# Fitting a nanobody to a mixed charged and nonpolar surface on a PH domain

The site on the PH domain of insulin receptor substrate 1 from Drosophila ananassae mixes charged side chains with aromatic and aliphatic ones, spread over a helix, strands and loops. A binder has to cover the nonpolar groups while giving any polar groups it buries a substitute for water.

Target sequence: GMVLSGYHKKLKTMKKKFFVLYEETSINQARLEYYDTEKKFLQRAEPKRVIYLKDCFNINRRLDTKHRFVIVLSSREGGFGIVLESENDLRKWLDKLLLLQR

Starting nanobody (VHH): EVQLVESGGGVVQPGGSLRLSCAASGFTLSENLMYWYRQAAGIERELIASILNSGSIYYVDSVKGRFTISRDNSENTMYLQMNSLRAEDTGLYYCARQLFGLSSSSSSSSSPNDYWGQGTLVTVSS

Computed backbone of the complex, before any changes:
Amino acid sequence: GMVLSGYHKKLKTMKKKFFVLYEETSINQARLEYYDTEKKFLQRAEPKRVIYLKDCFNINRRLDTKHRFVIVLSSREGGFGIVLESENDLRKWLDKLLLLQR
Amino acid sequence: EVQLVESGGGVVQPGGSLRLSCAASGFTLSENLMYWYRQAAGIERELIASILNSGSIYYVDSVKGRFTISRDNSENTMYLQMNSLRAEDTGLYYCARQLFGLSSSSSSSSSPNDYWGQGTLVTVSS
């Protein structure tokens, strides 16, 4: 099921999106989704994007950007970056992403 | 072994109130995304309210201000308080837990990824 949710910004556009992180179940793969708003998520709209963690060959904090709290998920489709609001948020999300990627 | 059992439906006059219950077993209700749906005769199920494990709540516009979703973690039960009932609120009311947060379309009504109760009937008539 869902293990984390919250608003973060997409690195490329700096647009605020509502992110939802799902753990693997017997029928579902671990994945990161985002929606334009929490309301869209709660009303069961389709996610704007789904990123399956098994498709990511690297998930890392990035320090080479102008933003202080950045996570990048790298897959064959390219890199996807998230800007978080604090060190604590970054640690929470990064730890869970790495756990679920395994 | 996952089960959802709705109760509390009945016949009520316009302007009346009912409180629906959704008793969950086989999982912890407060750790899951939970939904209330309703289905009037001849139309598809309509999502009317949602509650996140964080406590965030969504209502469809037609029930906002009249219906209140809540839960009691000690009883593993979700509630829908329905006030100021109208004839258009008549229908079969279901609670649901979805394992997959991807589909918002008609596929969720018969999907093996969704857990649904059997429903409780609400009739609003004079």
């Amino acid at each position: 099921g869902m293990v984390l949710s919250g608003y973060h910004k997409k690195l490329k556009t700096m647009k605020k999106k509502f992110f939802v992180l799902y753990e693997e179940t017997s029928i579902n793969q671990a994945r990161l989704e985002y929606y334009d708003t929490e309301k869209k998520f709660l009303q069961r709209a389709e996610p704007k994007r789904v990123i399956y963690l098994k498709d990511c060959f690297n998930i890392n904090r990035r320090l080479d950007t102008k933003h202080r709290f950045v996570i990048v998920l790298s897959s064959r489709e390219g890199g996807f970056g998230i800007v978080l609001e604090s060190e604590n948020d970054l640690r929470k999300w990064l730890d869970k992403l790495l756990l679920l990627q395994r | 072994e996952v089960q959802l059992v709705e109760s509390g439906g009945g016949v009520v006059q316009p302007g009346g109130s009912l409180r629906l219950s959704c008793a969950a077993s086989g999982f912890t209700l407060s750790e899951n995304l939970m939904y209330w749906y309703r289905q009037a005769a001849g139309i598809e199920r309509e999502l009317i309210a949602s509650i996140l494990n964080s406590g965030s709540i969504y209502y469809v516009d037609s029930v906002k201000g009249r219906f209140t979703i809540s839960r009691d973690n000690s009883e593993n039960t979700m509630y829908l308080q329905m006030n100021s009932l109208r004839a258009e609120d008549t229908g079969l009311y279901y609670c649901a837990r979805q394992l997959f947060g991807l589909s918002s379309s008609s596929s969720s009504s018969s999907s093996p990824n969704d857990y649904w109760g059997q429903g409780t009937l609400v009739t609003v008539s004079s």

All structures here are modeled, so every effect on binding is a prediction and not a measurement. Numbering runs sequentially along each chain, without an antibody scheme, and residues belong to the nanobody unless marked as the target's. Each mutant is built on the current lead, the best design so far, and compared with it.

## 1. L102->Y

L102 sits in CDR3 and has no assignable contacts, because the starting design lacks a reliable pose. With tyrosine there, computed binding goes up, and the mutant becomes the current lead. Y102 rests against target E46 and P47. Its broad ring probably offers this loop a better packing surface than branched leucine does.

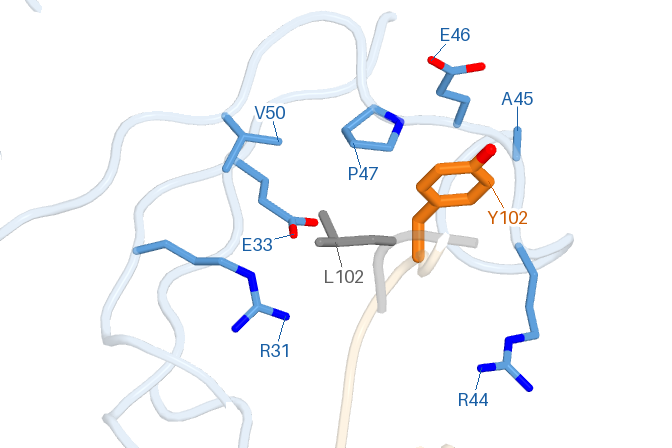
L102->Y near target R44, E46 and P47, with the old side chain gray, the new one orange and target residues blue. In every panel, a dashed line is a polar contact in that particular model; the text counts only contacts that most of the models share.

## 2. Y102->L/D114->L

In CDR3, Y102 lies against target E46 and P47, while D114 has no consistent partner. The mutant ranks far lower and is dropped. It cannot be placed reliably on the target. Undoing the first swap may be enough to explain that, so the effect of L114 stays unknown.

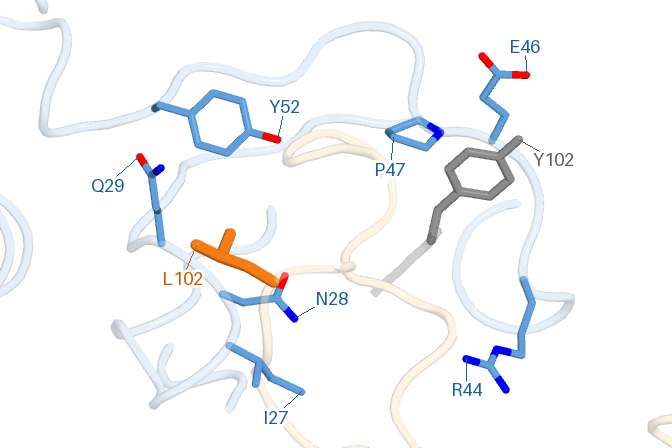
Y102->L overlaid on the earlier design's pose, near target E46 and P47.

## 3. Q98->E/F100->G

Q98 hydrogen-bonds to and packs against target Y22, and its CDR3 neighbor F100 covers target T25, I27 and N28. Computed binding rises sharply, and both swaps carry forward.

E98 keeps the contacts with target Y22, while G100 only grazes target N28 and R31. The G101 backbone gains a hydrogen bond to target R44, Y102 reaches target A45 and N113 meets target I27, though framework L47 leaves target R44. Removing the phenyl ring may let CDR3 settle closer, but the two swaps are not tested separately.

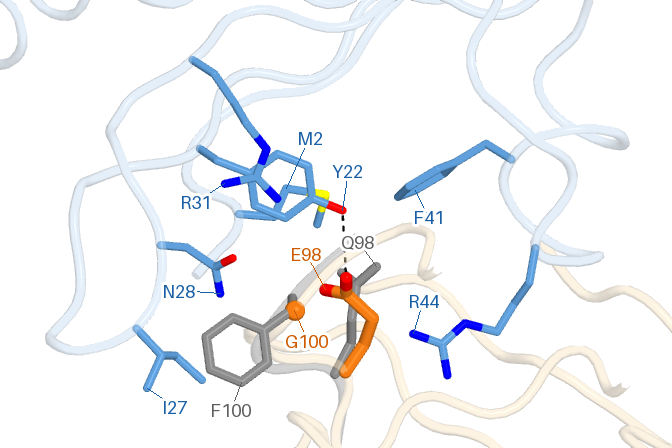
Q98->E/F100->G with target Y22, I27, N28, R31 and R44.

## 4. Y35->N/L52->D/S110->P

Y35 in CDR1 lies against target R44 and hydrogen-bonds to it. L52 in CDR2 contacts target M2 and L42, and S110 in CDR3 brushes target R44. Together the swaps send computed binding far down, so the lead stands. No dependable pose emerges. Asparagine may be too short to replace the tyrosine, and aspartate would bring a charge to a nonpolar patch.

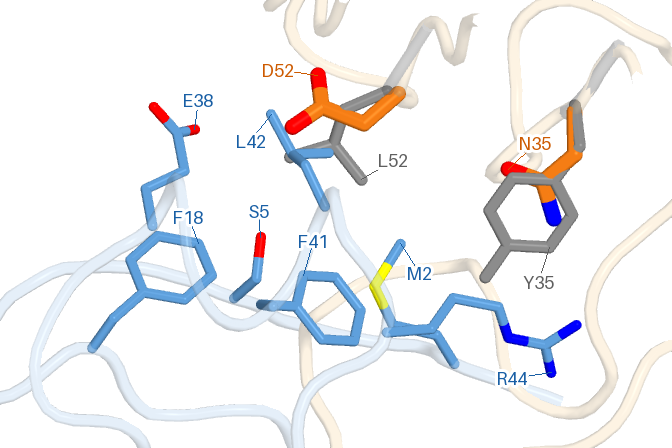
Y35->N/L52->D overlaid on the earlier design's pose, near target M2, L42 and R44.

## 5. G101->S/S104->K/D114->V

Within CDR3, the G101 backbone hydrogen-bonds to target R44, D114 forms a salt bridge with that arginine, and S104 has no regular contact. This mutant ranks higher and takes over as the current lead.

S101 hydrogen-bonds to target E33, and K104 meets target E46 through packing and a backbone hydrogen bond. V114 hardly reaches target R44, which loses its bond to Y37 but gains one to the G100 backbone, along with packing from Y102. Y102 leaves target P47, and N113 trades packing against target I27 for a hydrogen bond to target N28. The new polar contacts seem to outweigh the lost salt bridge.

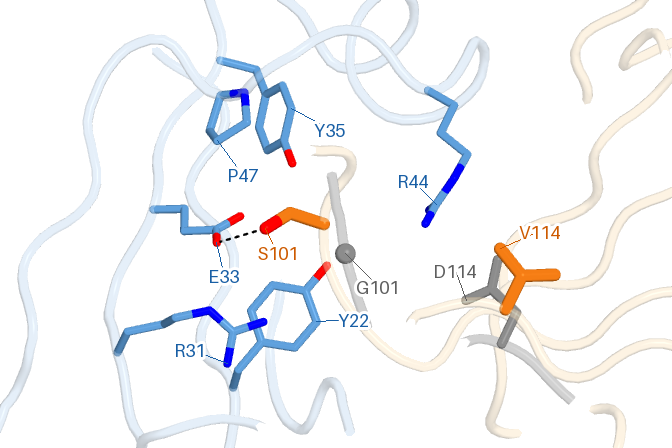
G101->S/D114->V with target E33, R44 and P47.

## 6. S56->W/E98->W/S101->Y

S56 in CDR2 hydrogen-bonds to target E38, while E98 and S101 bond to target Y22 and E33, respectively. Computed binding falls steeply, and the swaps are discarded. The mutant has no well-defined pose. Large rings probably crowd places where smaller polar groups fit, though no single swap can be blamed.

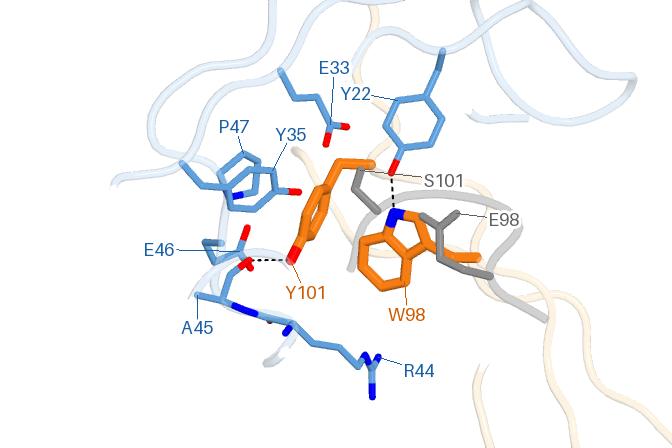
E98->W/S101->Y with target Y22, E33 and R44.

## 7. S103->Q

S103 in CDR3 makes only glancing contact with target E46. Glutamine leaves computed binding about level, and the lead keeps its serine. Q103 skims target N28, and the K104 backbone loses its bond to target E46. Both this side chain and that bond appear to matter little.

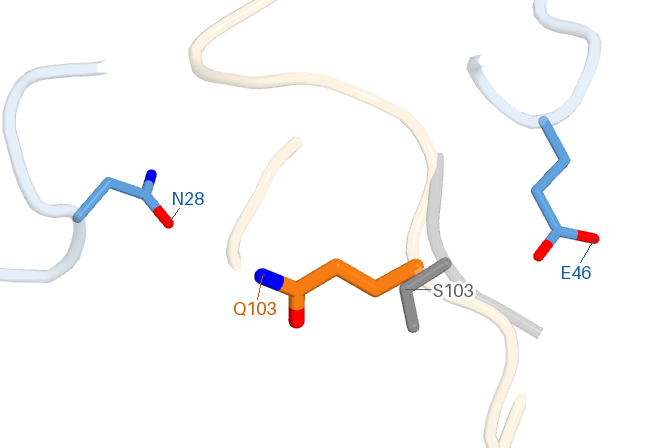
S103->Q with target N28 and E46.

## 8. S54->N/P112->F/N113->Q

S54 in CDR2 lightly touches target E38. In CDR3, P112 rests on target I27, and N113 hydrogen-bonds to target N28 and, through its backbone, to target R44. The combination ranks far below the current lead and is set aside. Its placement is uncertain. Losing proline's constraint or lengthening the amide could disturb this stretch of CDR3.

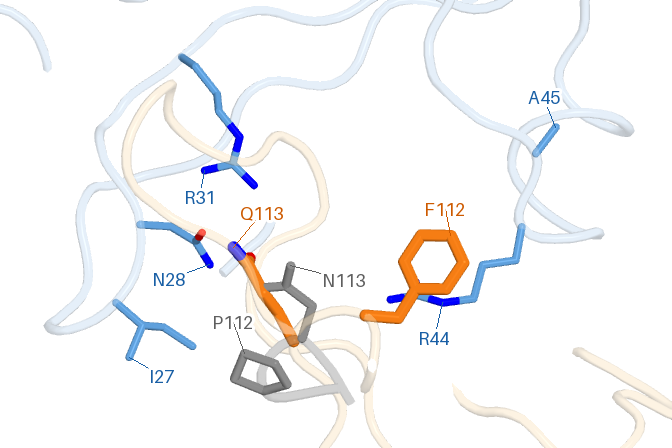
P112->F/N113->Q overlaid on the earlier design's pose, near target I27, N28 and R44.

## 9. S50->A/Y102->N/N113->D

S50 in CDR2 sits against target L42 and hydrogen-bonds to its backbone. Y102 lies along target R44 and E46, and N113 bonds to target N28 and R44. A large drop in computed binding leaves the lead unchanged. Without a trustworthy pose, the lost hydroxyl at 50, the lost ring at 102 and the new charge at 113 all remain possible causes.

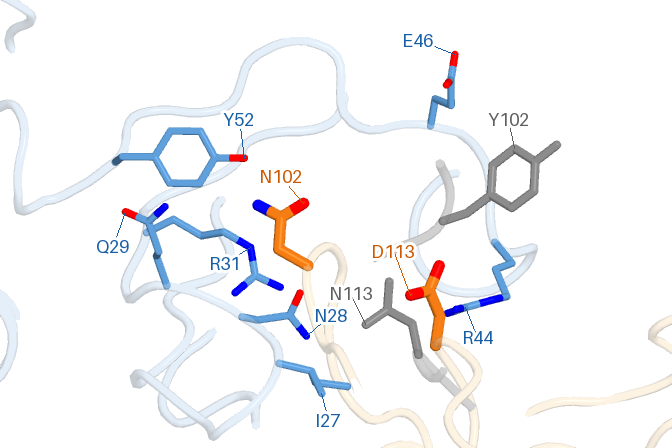
Y102->N/N113->D overlaid on the earlier design's pose, near target N28, R44 and E46.

## 10. Y102->P/P112->D

Y102 contacts target R44 and E46, and P112 contacts target I27. The mutant ranks about even with the current lead and is not adopted. P102 fits against target R44 and A45. That arginine also gains a bond to the D112 backbone and packing from V114, while K104 loses its backbone bond to target E46. Position 102 apparently need not be aromatic, although the swaps could be offsetting each other.

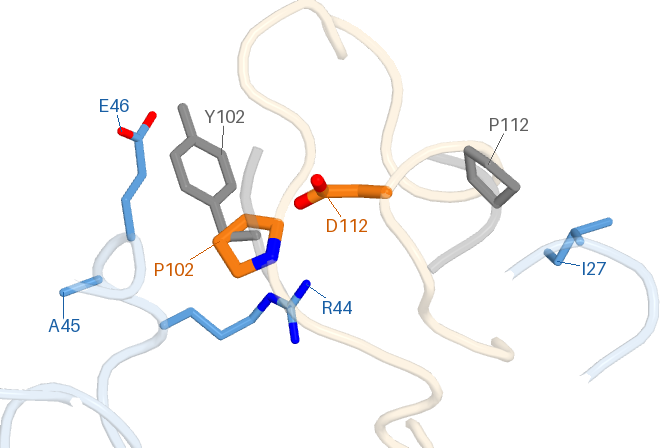
Y102->P/P112->D with target I27, R44, A45 and E46.

## 11. S101->G

S101 hydrogen-bonds to target E33. On returning it to glycine, computed binding goes down, so serine stays.

G101 only brushes target Y22, R31 and R44. The backbone bonds from G100 to target R44 and from K104 to target E46 disappear, Y102 shifts from target R44 to target P47, and Y37 regains its bond to the arginine. This isolates one swap from mutant 5 and suggests that serine helps both by bonding to the carboxylate and by steadying the loop.

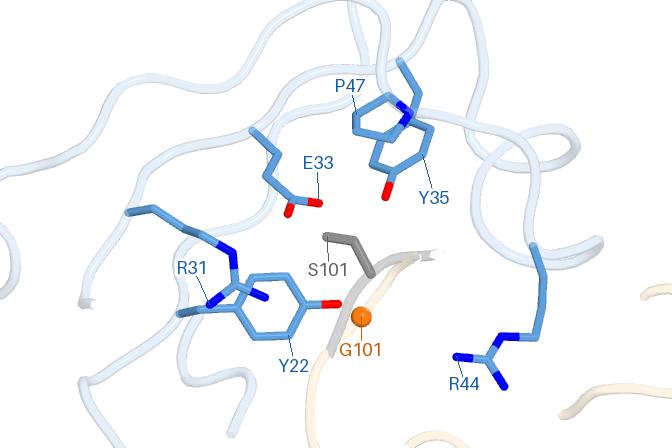
S101->G with target Y22, R31, E33 and R44.

## 12. T28->I/Y102->P/S111->D

Neither T28 in CDR1 nor S111 in CDR3 has a lasting target contact, while Y102 lies against target R44 and E46. Computed binding goes up, and all three swaps enter the current lead.

D111 forms a salt bridge with target R44, and V114 packs against the same residue. P102 spans target R44, A45 and E46, I28 still has no partner, and K104 loses its backbone bond to target E46. Since P102 also appears in the neutral mutant 10, the new charge pair is the likeliest reason, but no mutant isolates it.

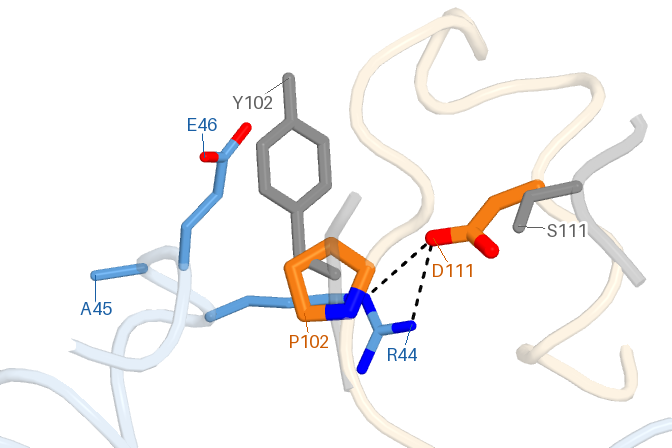
Y102->P/S111->D with target R44, A45 and E46.

## 13. E98->H

E98 lies against target Y22 and hydrogen-bonds to it. Histidine ranks far lower, and glutamate is retained.

H98 holds no consistent contact, and the changes spread. Y35 moves its hydrogen bond from target R44 to the backbone of target L42, where S50 loses its own. L47 shifts from target Q43 to target R44, which also bonds to Y37. Glutamine and glutamate both reach target Y22, so a flexible chain with a terminal oxygen acceptor probably suits this spot better than a ring.

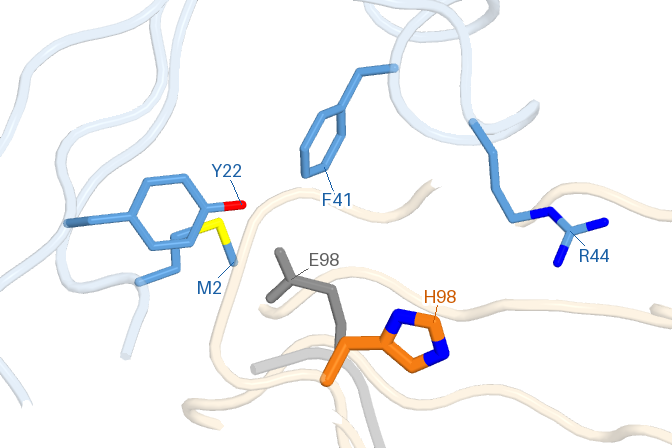
E98->H with target M2, Y22, F41 and R44.

## 14. G100->L/P112->Y

The G100 backbone bonds to target R44, while P112 now only grazes target I27. Computed binding drops a long way, and neither swap is kept. The nanobody finds no convincing pose. Both swaps add bulk and alter the backbone shapes open to CDR3, so either could be responsible.

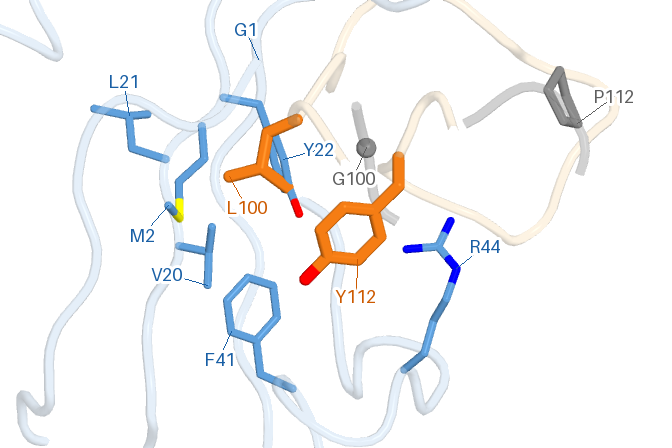
G100->L/P112->Y overlaid on the earlier design's pose, near target M2, Y22, F41 and R44.

## 15. S50->W/Y58->H

Both CDR2 residues face the target helix: S50 touches target L42 and bonds to its backbone, and Y58 covers target K39, L42 and Q43. The pair ranks much lower, and the lead holds. No reliable complex is predicted. Tryptophan likely overfills the space serine occupies, and histidine may cover the helix less well than tyrosine.

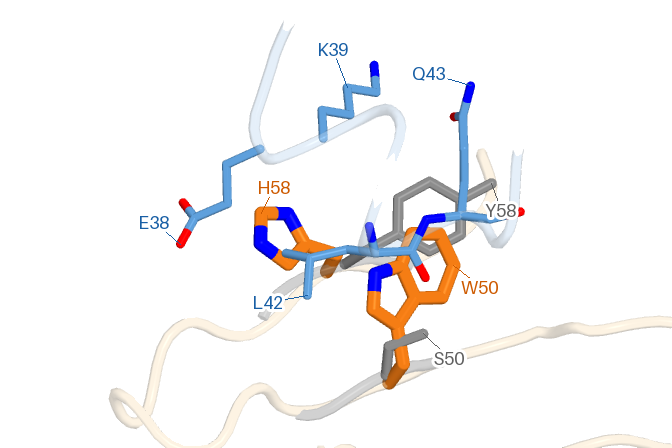
S50->W/Y58->H overlaid on the earlier design's pose, near target K39, L42 and Q43.

## 16. G100->L

G100, with its backbone bond to target R44, is now swapped alone. Computed binding goes far down, so glycine remains. The pose is again unresolved, which shows that this swap could account for mutant 14 by itself. Given that phenylalanine also leaves this position in mutant 3, the loop seems to need glycine's small size or backbone freedom here.

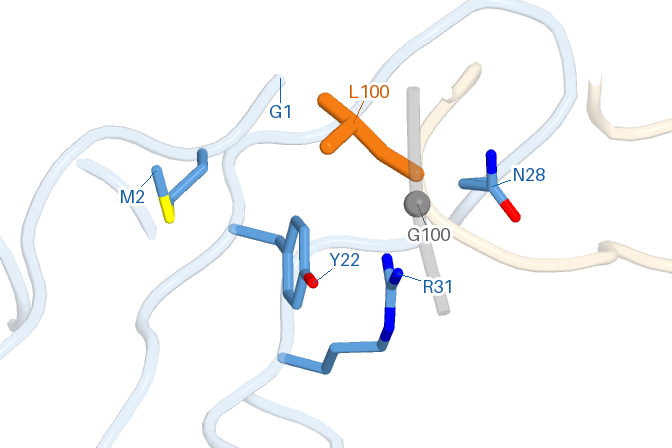
G100->L overlaid on the earlier design's pose, near target Y22, N28 and R31.

## 17. L52->H/E98->F

L52 nestles among target M2, E38 and L42, and E98 bonds to target Y22. The mutant ranks far lower and goes no further.

H52 contacts target F41 and L42, while F98 lies against target Y22 and F41 without the hydrogen bond. Y35 and G100 lose their bonds to target R44 as Y37 gains one, and S101 comes away from target P47. The new ring packing apparently cannot make up for the disrupted polar contacts.

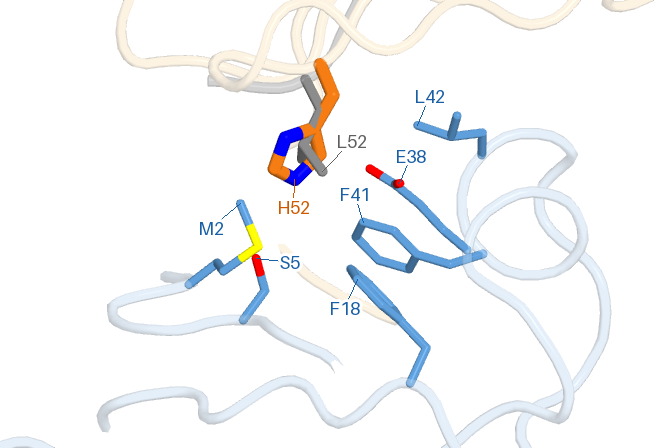
L52->H with target M2, E38, F41 and L42.

## 18. Y35->Q/L52->I/N113->L

Y35 packs against and bonds to target R44, L52 touches target M2, E38 and L42, and N113 bonds to target N28 and R44. The loss in computed binding is large, and the current lead stays. No pose is clear enough to assign contacts. Glutamine lacks tyrosine's flat face, isoleucine branches differently from leucine, and leucine cannot hydrogen-bond through its side chain, so each swap may contribute.

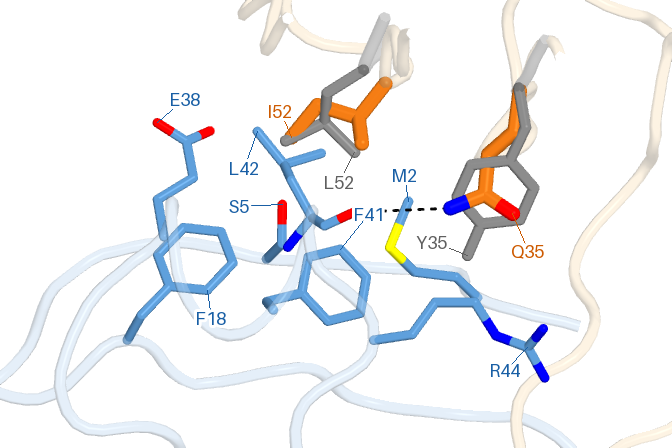
Y35->Q/L52->I with target M2, E38, L42 and R44.

## 19. L33->N/Y35->S

In CDR1, L33 leans on target F41 and Y35 holds target R44. This mutant ranks far lower and is not kept. Its position on the target is undetermined. The small polar replacements probably remove useful packing. Every mutant that replaces Y35 fares poorly, but each also carries other swaps.

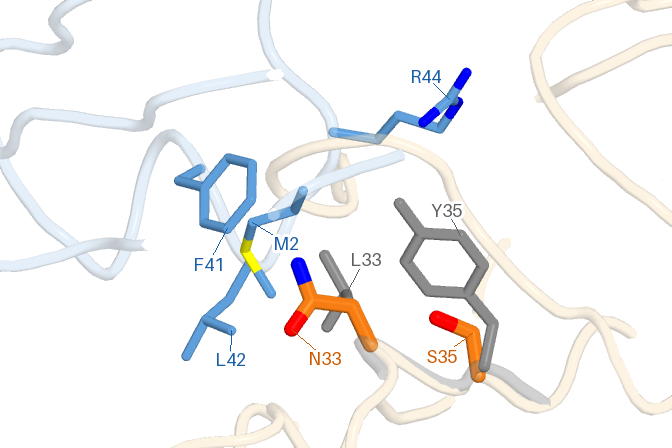
L33->N/Y35->S overlaid on the earlier design's pose, near target F41, L42 and R44.

## The final design and what this target favors

Mutant 12 is the best overall. It ranks far higher than the start, has a confidently predicted interface, and carries T28->I/Q98->E/F100->G/G101->S/L102->P/S104->K/S111->D/D114->V.

Final sequence: EVQLVESGGGVVQPGGSLRLSCAASGFILSENLMYWYRQAAGIERELIASILNSGSIYYVDSVKGRFTISRDNSENTMYLQMNSLRAEDTGLYYCARELGSPSKSSSSSSDPNVYWGQGTLVTVSS

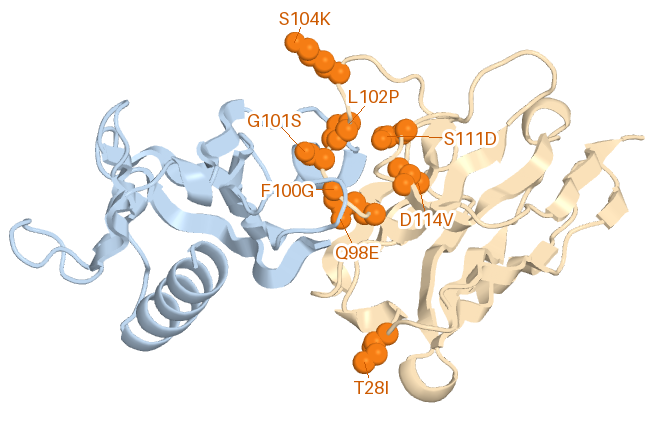
The whole final complex, with the target pale blue, the nanobody pale orange and side chains that differ from the start as orange spheres.

The predictions favor a binder that surrounds target R44 with several kinds of chemistry: a carboxylate from D111, a ring and hydroxyl from Y35, backbone hydrogen bonds from G100 and N113, and packing from P102 and V114. Either proline or tyrosine serves at 102.

The clearest preferences come from single swaps in CDR3. They favor glutamate over histidine at 98 to reach target Y22, glycine over leucine at 100, and serine over glycine at 101 to bond with target E33. Position 103 appears more permissive.

Along the target helix, the models favor aliphatic L33 and L52 against target F41 and L42, aromatic cover from Y58, and small hydroxyl groups at 50 and 56 for the target's L42 backbone and E38. These preferences, like those for Y35 and for the N113 amide beside target N28, rest on combined swaps and are less certain.

The predictions argue against adding bulk at 50, 56, 100 or 101, placing a ring at 98, and trading the packing side chains at 33, 35 and 52 for small polar ones. They favor keeping that packing intact while a compact CDR3 meets the target's polar groups.